# Antibody Fv designs against a Methanobrevibacter DUF5615 domain-containing protein

A histidine in a loop between two strands marks the binding site on this DUF5615 domain-containing protein from Methanobrevibacter. Nonpolar and acidic residues surround it. All structures and outcomes here are computed, so binding is predicted rather than measured.

Target sequence: MVVFNMEFICPVLGEGDERDFIAIGHAENFKIAVFTDLDMYHEGCKYLGVSGYEPIKVSDKLFKDLAKKDDEFTGIIVNIHNEKKIINKEELERL

Starting Fv: VH: EVQLLESGGGVVQPGGSLRLSCAASGFTISDSSMNWVRQAPGRGLEWVSAISGSRGKTYYADSVKGRFTISRDNSKNTLYLQMNSLRAEDTAVYYCAKLPSVDDDNNILEYTDYWGQGTLVTVSS VL: DIVMTQSPLSLPVTPGEPASISCRSSQSLIGGYYFIDYDWYLQKPGQSPQLLIYLIANRYSGVPDRFSGSGSGTDFTLKISRVEAEDVGVYYCMQMVQYPFTFGQGTRLEIK

Predicted complex (target, then binder):
């Protein structure tokens, strides 16, 4: 088991504490789109056809906490435009 | 080669029942969310029902809720739609479809699109 | 229920000219998340629907590059850079964000 603090670049929209993530799926089963660096973020947003979002850096702790609280959240998708790495709920908890 | 093959359509009187089947080949339906979509003659598409791959949860459009039941038989790789208390407005071609969606069972992004040819249900006296 | 509203509903086009179809959803922010599961379908005369674009802007396998999708928030657009005779049919936008899933009313594209 590899244990380390990971940081991701996430597209968000909104201001201050009302910044909201991009979700993929539907309200009862969704994943959050994240990227490994700013270059991946820009390429990823172009791939998704979205604009007006702001990149923010978040740690894996946020997603670990969300996995414990929210049954409808089922993981993250890292670099959806190329790698498409899914880290599911169970895997997040083991990080 | 993926195929979806609907059957069980026909003519039925109002208040009657029909069971639609959709035999799948080329993929395993228990791993996928499966859907029924209908189209009344000369009208647009209407999503009717879905069954999720991982949890087996069922979902229905308000227009059919309480009258229609979606189910699947994984040993036969077949999706079903039991339609009860049929009304004239249920007259439509019914499509079985695998739509692009996140699939719980596999935690895999599946952006595949498979549709059957449809089966006609006519509800008339 | 999320309502999908298309415009125009009828779209006569001269071959070789561009076409644009708009779709608006009644909401895209749910539970504090912006969902992007919006698709475009084409139903050619006498055929089952076929996927053109998924996740706003991604062309499905085998779809010509003259088709493109874009959008953000609640406003989405399908563009055809040069309409060909084989593009005739009814175009639907669809949301797969919240059950019940819903389609737009359809846009009938015809060659004039």
């Amino acid at each position: 088991m590899v244990v380390f603090n990971m940081e991701f670049i996430c597209p968000v929209l909104g201001e201050g504490d009302e910044r909201d993530f991009i979700a993929i799926g539907h309200a009862e089963n969704f994943k959050i789109a994240v990227f490994t660096d700013l270059d991946m973020y820009h390429e990823g947003c172009k791939y998704l056809g979205v604009s007006g979002y702001e990149p923010i850096k978040v740690s894996d702790k946020l997603f670990k906490d969300l996995a414990k609280k929210d049954d409808e959240f089922t993981g993250i998708i890292v670099n959806i435009h190329n790698e498409k790495k899914i880290i599911n709920k169970e895997e997040l908890e083991r990080l | 080669e993926v195929q979806l093959l609907e059957s069980g359509g026909g003519v039925v009187q109002p208040g009657g029942s029909l069971r639609l089947s959709c035999a799948a080949s080329g993929f395993t339906i228990s791993d996928s969310s499966m859907n029924w979509v209908r189209q009344a003659p000369g009208r647009g598409l209407e999503w009717v029902s879905a069954i999720s791959g991982s949890r087996g949860k069922t979902y229905y459009a308000d227009s059919v809720k309480g009258r229609f039941t979606i189910s699947r038989d994984n040993s036969k790789n077949t999706l079903y739609l039991q339609m009860n208390s049929l009304r004239a407005e249920d007259t439509a071609v019914y499509y079985c479809a695998k739509l692009p969606s996140v699939d719980d069972d596999n935690n895999i992004l599946e952006y595949t699109d498979y549709w059957g040819q449809g089966t006609l249900v006519t509800v008339s006296s | 229920d999320i309502v999908m509203t298309q415009s125009p509903l009828s779209l006569p086009v001269t071959p070789g000219e561009p076409a644009s179809i708009s779709c608006r959803s009644s909401q895209s922010l749910i539970g504090g998340y912006y969902f992007i599961d919006y698709d475009w379908y084409l139903q050619k005369p006498g055929q089952s629907p076929q996927l053109l674009i998924y996740l706003i802007a991604n062309r499905y396998s085998g779809v010509p590059d003259r088709f493109s999708g874009s959008g953000s928030g609640t406003d989405f657009t399908l563009k055809i850079s040069r309409v060909e005779a084989e593009d005739v049919g009814v175009y639907y936008c669809m949301q797969m964000v919240q059950y019940p899933f819903t389609f737009g009313q359809g846009t009938r594209l015809e060659i004039k």

Numbering is sequential along each chain. Antibody residues are labelled VH or VL, and unlabelled residues belong to the target. At the start, CDR-L1 pairs its backbone with the strand containing F21 and A23, CDR-L3 meets H26, and CDR-H3 reaches I77 and I80. Each design is built on the running best and compared with it.

## 1. VL L55→V/F101→L

VL L55→V/F101→L is predicted to be neutral. In CDR-L2, valine retains a marginal contact with L48 but no longer reaches I24 or I80. In CDR-L3, leucine gives up the phenylalanine's packing against H26. New contacts, including a backbone hydrogen bond between VL G71 and G49, may compensate. The starting Fv remains the running best.

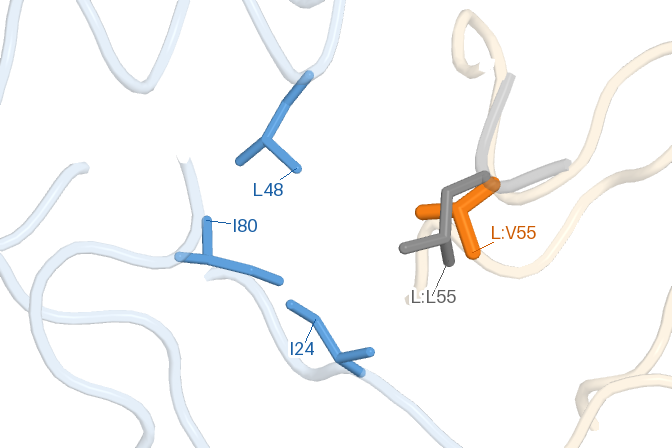
VL L55→V near I24, L48 and I80, with the old side chain gray, the new one orange and target residues blue. Each close-up shows one of several predicted models, with close polar atoms joined by dashes; the text goes by what most predictions agree on, which may be fewer bonds.

## 2. VH I108→T

VH I108→T is expected to enhance affinity. Both side chains only graze I86 from CDR-H3, so the contacts do not explain the gain. The substitution is carried forward.

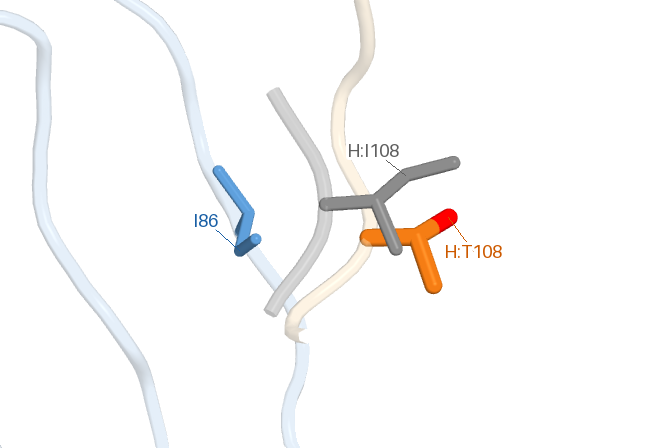
VH I108→T beside I86.

## 3. VH I29→V and VL V97→N/Y99→F

The design with VH I29→V and VL V97→N/Y99→F is a better predicted binder. VH position 29, in CDR-H1, has no stable target contact with either residue. In CDR-L3, asparagine preserves the backbone hydrogen bond to A27, and phenylalanine lies against H26 as tyrosine did, suggesting that the hydroxyl is dispensable. VL D37 loses contact with I24. Nothing here accounts for the gain or singles out a substitution, and all three are kept.

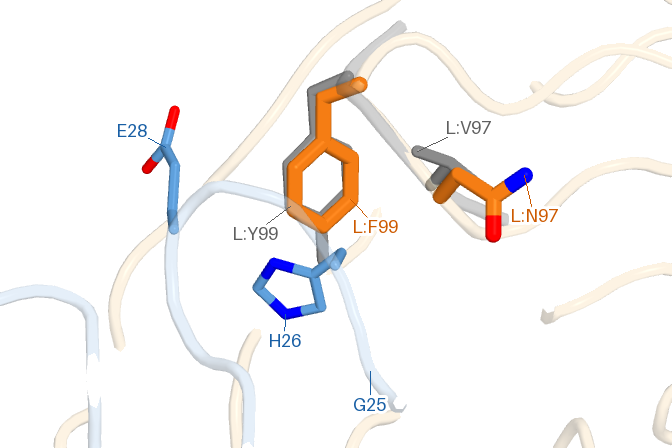
VL V97→N/Y99→F with G25, H26 and E28.

## 4. VH D105→E

VH D105→E leaves predicted binding essentially unchanged. Neither acidic side chain engages the target consistently from this CDR-H3 position, which probably makes the added length irrelevant. Aspartate stays.

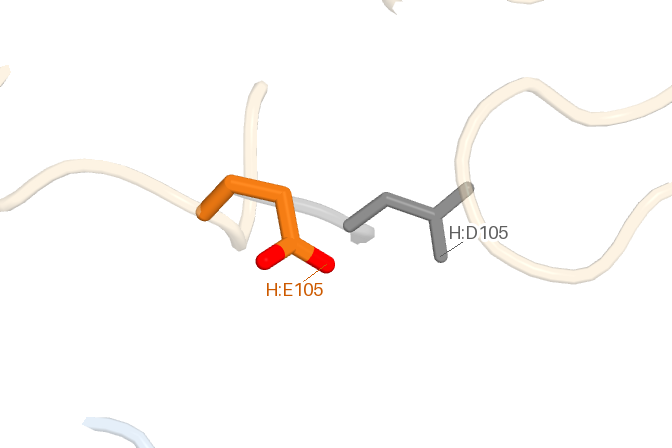
VH D105→E, with the old binder overlaid on the new pose and no target residue close enough to show.

## 5. VL F35→M

With VL F35→M, predicted binding is much weaker. The CDR-L1 phenylalanine nestles among A23, G25, H26, A27 and F30. Methionine loses A27, and neighbouring VL Y34 loses its packing against L13 and D20. A flexible chain probably fills this site less well than a flat, rigid ring and gives the loop less support. The substitution is dropped.

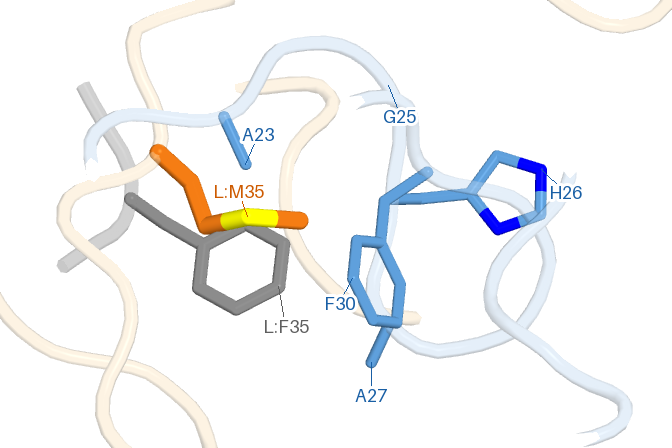
VL F35→M among A23, G25, H26, A27 and F30.

## 6. VH N107→E and VL L29→H

Together, VH N107→E and VL L29→H are predicted to strengthen binding. In CDR-H3, asparagine contacted I86 and hydrogen-bonded to N88, whereas glutamate merely brushes I86. In CDR-L1, leucine rested against D20, while histidine donates a hydrogen bond to it and contacts E18. VL Y34 also gains G14 and a hydrogen bond to the E18 backbone, and VL D37 recovers I24.

A polar donor plausibly suits this acidic patch better than leucine, although neither substitution is tested alone. This design becomes the running best.

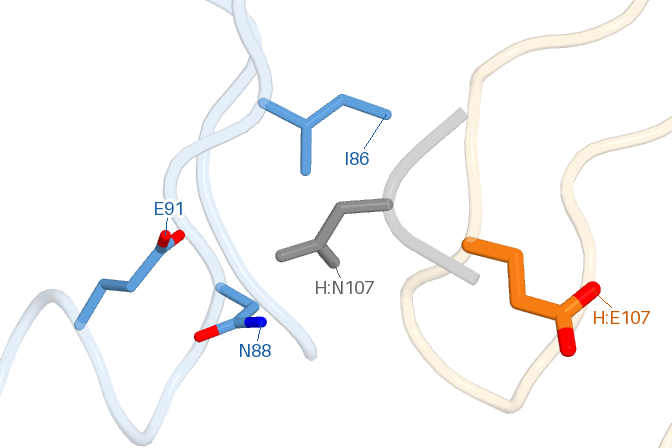
VH N107→E near I86, N88 and E91.

## 7. VH D104→E/E107→H/T108→I

VH D104→E/E107→H/T108→I has little effect on predicted affinity. The longer acid at VH position 104 shifts from N29 to T74, the other two positions remain peripheral near I86, and VL D37 loses I24. Because this reverses the earlier VH I108→T gain, opposing effects may be cancelling. None of the changes is kept.

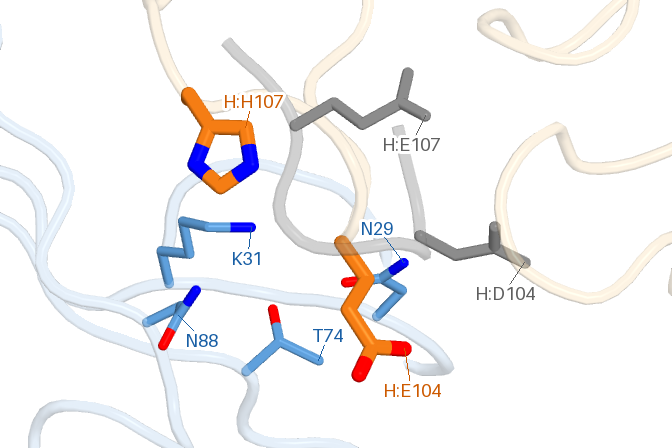
VH D104→E/E107→H with N29, K31, T74 and N88.

## 8. VH Y59→H and VL F35→W/N58→L

Combining VH Y59→H with VL F35→W/N58→L gives a poorer predicted binder. The CDR-H2 histidine keeps contact with E28 and adds a hydrogen bond, while tryptophan reaches the same residues as phenylalanine. In CDR-L2, leucine touches Y47 and L48 but cannot make asparagine's hydrogen bonds to the Y47 side chain and backbone. VL D37 again loses I24. The missing bonds or tryptophan's bulk could be responsible, and the set is discarded.

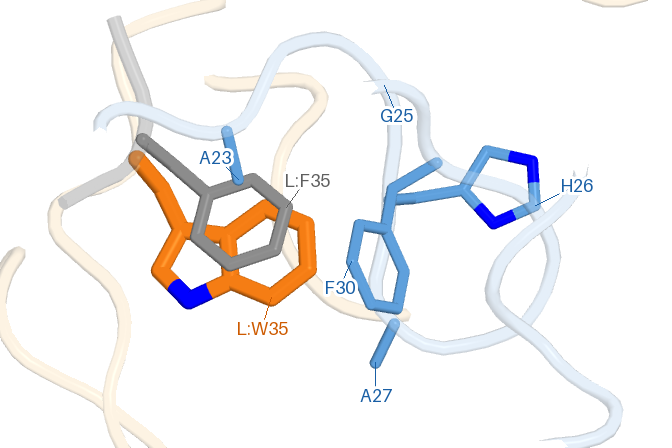
VL F35→W among A23, G25, H26, A27 and F30.

## 9. VH L109→F and VL Y33→F/N97→Q

VH L109→F with VL Y33→F/N97→Q is predicted to be strongly deleterious. The CDR-H3 phenylalanine adds I86 to leucine's contacts with I77, I80 and K84. VL F33 still meets F21, A23, F30 and I32, and VL Q97 keeps the backbone bond to A27.

The losses lie nearby in CDR-L1, where VL H29 moves from E18 toward D20 and VL Y34 leaves L13 and G14. The loop may be seated less well, but the cause is not isolated. The running best stands.

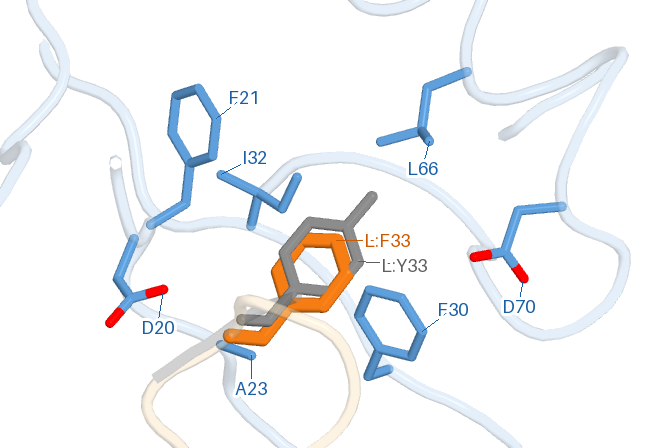
VL Y33→F with D20, F21, A23, F30, I32, L66 and D70.

## 10. VH D104→V

Predicted binding is about the same with VH D104→V. Valine contacts N29 as aspartate did, suggesting that charge is not required here. VL I36 loses its backbone bond to A23 and VL D37 loses I24, without an evident net cost. Aspartate is retained.

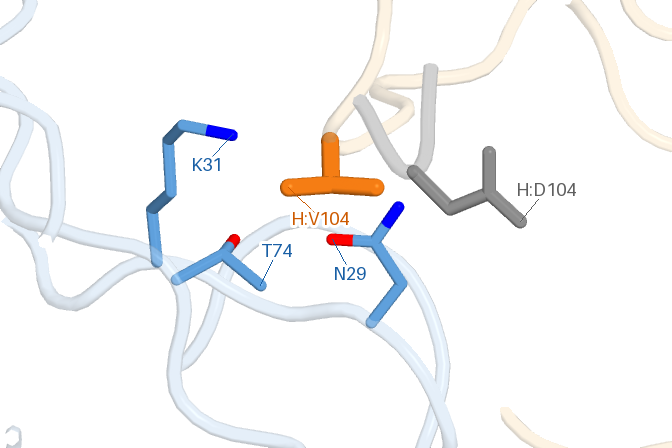
VH D104→V near N29, K31 and T74.

## 11. VL Y33→F/I36→P

VL Y33→F/I36→P is expected to reduce affinity. Phenylalanine preserves tyrosine's nonpolar contacts. Proline, which has no backbone NH, keeps I22 and I24 but loses L48 and the hydrogen bond to A23. New contacts form with D20, Y47 and V50, while those of VL H29 with E18 and VL Y34 with L13 and G14 disappear.

Proline may disturb the strand pairing. However, the same peripheral losses accompany VL Y33→F in design 9, so the missing hydroxyl may also matter. Both substitutions are rejected.

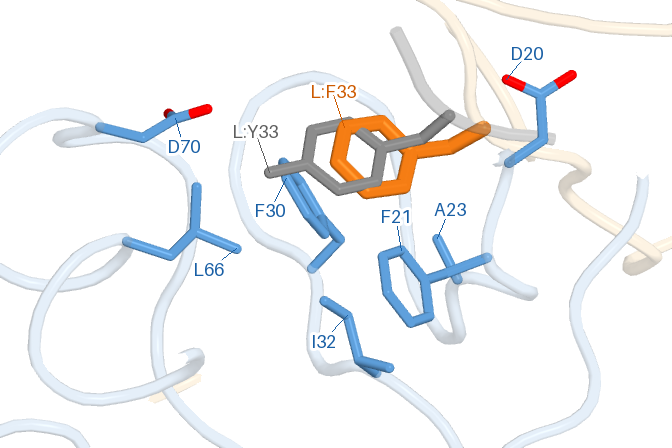
VL Y33→F with D20, F21, A23, F30, I32, L66 and D70.

## 12. VH D103→N and VL N58→S

The pair VH D103→N and VL N58→S is predicted to be neutral. In CDR-H3, aspartate only skimmed N29 and K31, whereas asparagine contacts G25 and hydrogen-bonds with N29. Serine keeps a hydrogen bond to the Y47 side chain but loses the packing and the bond to its backbone. The gains and losses may balance, and the running best is unchanged.

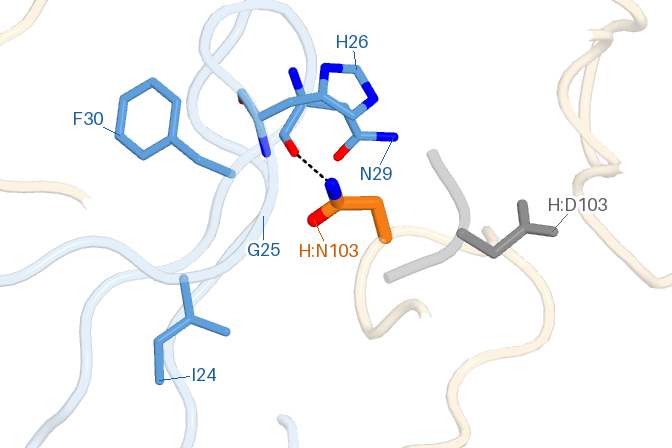
VH D103→N with I24, G25, H26, N29 and F30.

## 13. VH D105→N/L109→P and VL N97→Y

VH D105→N/L109→P with VL N97→Y is predicted to weaken binding sharply. VH position 105 still has no lasting contact, and tyrosine maintains the backbone bond to A27. Proline abandons I77, I80 and K84 for I86, while VL H29 and VL Y34 lose their hold on E18 and G14. Removing leucine from its largely nonpolar patch is a plausible cause, though the bulky tyrosine may contribute. The design is set aside.

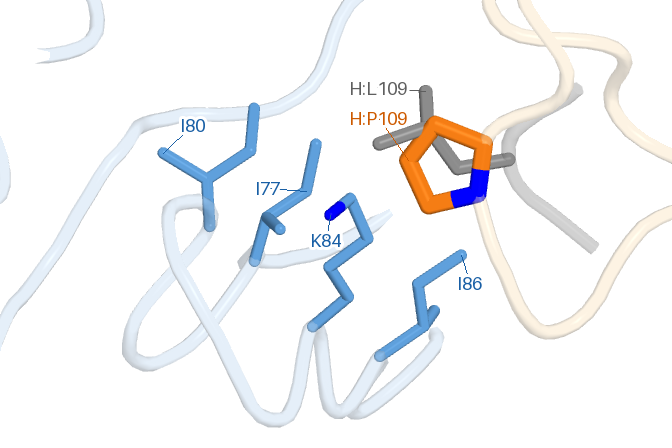
VH L109→P with I77, I80, K84 and I86.

## 14. VH D105→S

VH D105→S makes no appreciable difference to predicted affinity. Like aspartate and glutamate, serine forms no persistent target contact, consistent with a position indifferent to these changes in size and charge. It is not adopted.

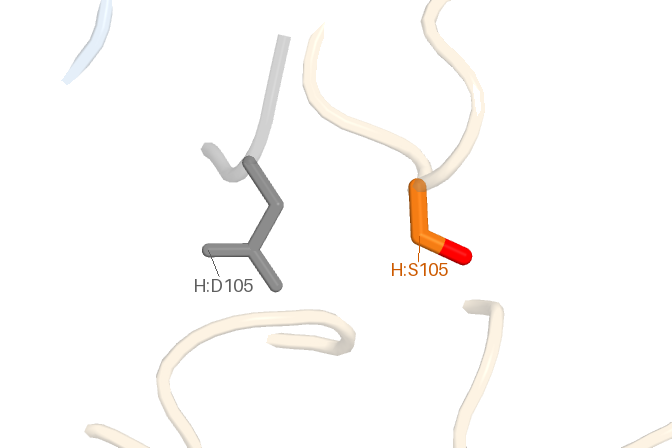
VH D105→S, with the old binder overlaid on the new pose and no target residue close enough to show.

## 15. VL N97→E

Predicted binding is weaker with VL N97→E. The backbone bond to A27 survives, but VL H29 loses E18, and VL Y34 loses G14 and its bond to the E18 backbone. Glutamine and tyrosine at this position also occur in poorer predicted binders, so side chains longer than valine or asparagine may unsettle CDR-L1. Glutamate's charge could add a penalty on this acidic surface. Asparagine is kept.

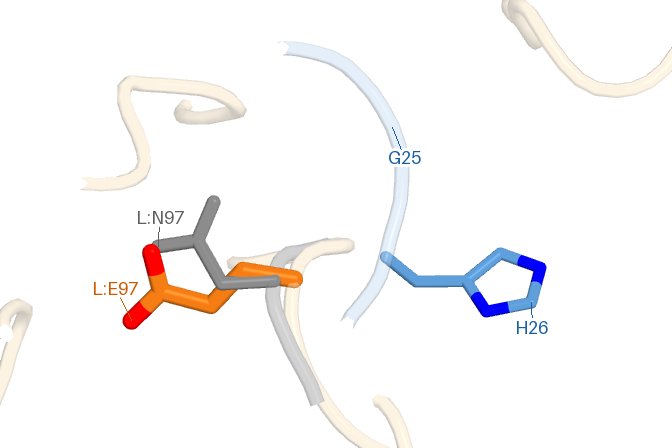
VL N97→E beside G25 and H26.

## The best design and what the target favors

Design 6 is the best overall and a much better predicted binder than the starting Fv, with a confidently modelled interface. It carries VH I29→V/N107→E/I108→T and VL L29→H/V97→N/Y99→F.

Final Fv: VH: EVQLLESGGGVVQPGGSLRLSCAASGFTVSDSSMNWVRQAPGRGLEWVSAISGSRGKTYYADSVKGRFTISRDNSKNTLYLQMNSLRAEDTAVYYCAKLPSVDDDNETLEYTDYWGQGTLVTVSS VL: DIVMTQSPLSLPVTPGEPASISCRSSQSHIGGYYFIDYDWYLQKPGQSPQLLIYLIANRYSGVPDRFSGSGSGTDFTLKISRVEAEDVGVYYCMQMNQFPFTFGQGTRLEIK

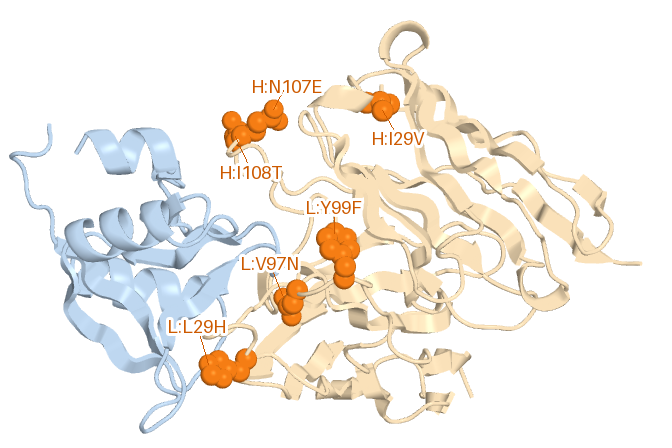
The final complex, with the target pale blue, the binder pale orange and side chains that differ from the start as orange spheres.

The predictions favor an interface built on CDR-L1, with VL Y34 and VL I36 pairing along the target strand and VL Y33 covering F21, F30 and I32. The clearest side-chain preference is for phenylalanine over methionine at VL position 35, beside H26 and F30.

Evidence from combined substitutions supports a hydrogen-bond donor at VL position 29 facing D20, a polar residue at VL position 58 for Y47, and leucine at VH position 109 against I77 and I80. Compact side chains appear to suit VL position 97, and threonine is preferred to isoleucine at VH position 108 when tested alone. VH positions 104 and 105 tolerate variation.

The predictions argue against VL F35→M and VL N97→E. Less directly, they disfavor proline at VL position 36 or VH position 109, removal of the VL Y33 hydroxyl, and changes that pull CDR-L1 away from L13, G14 and E18.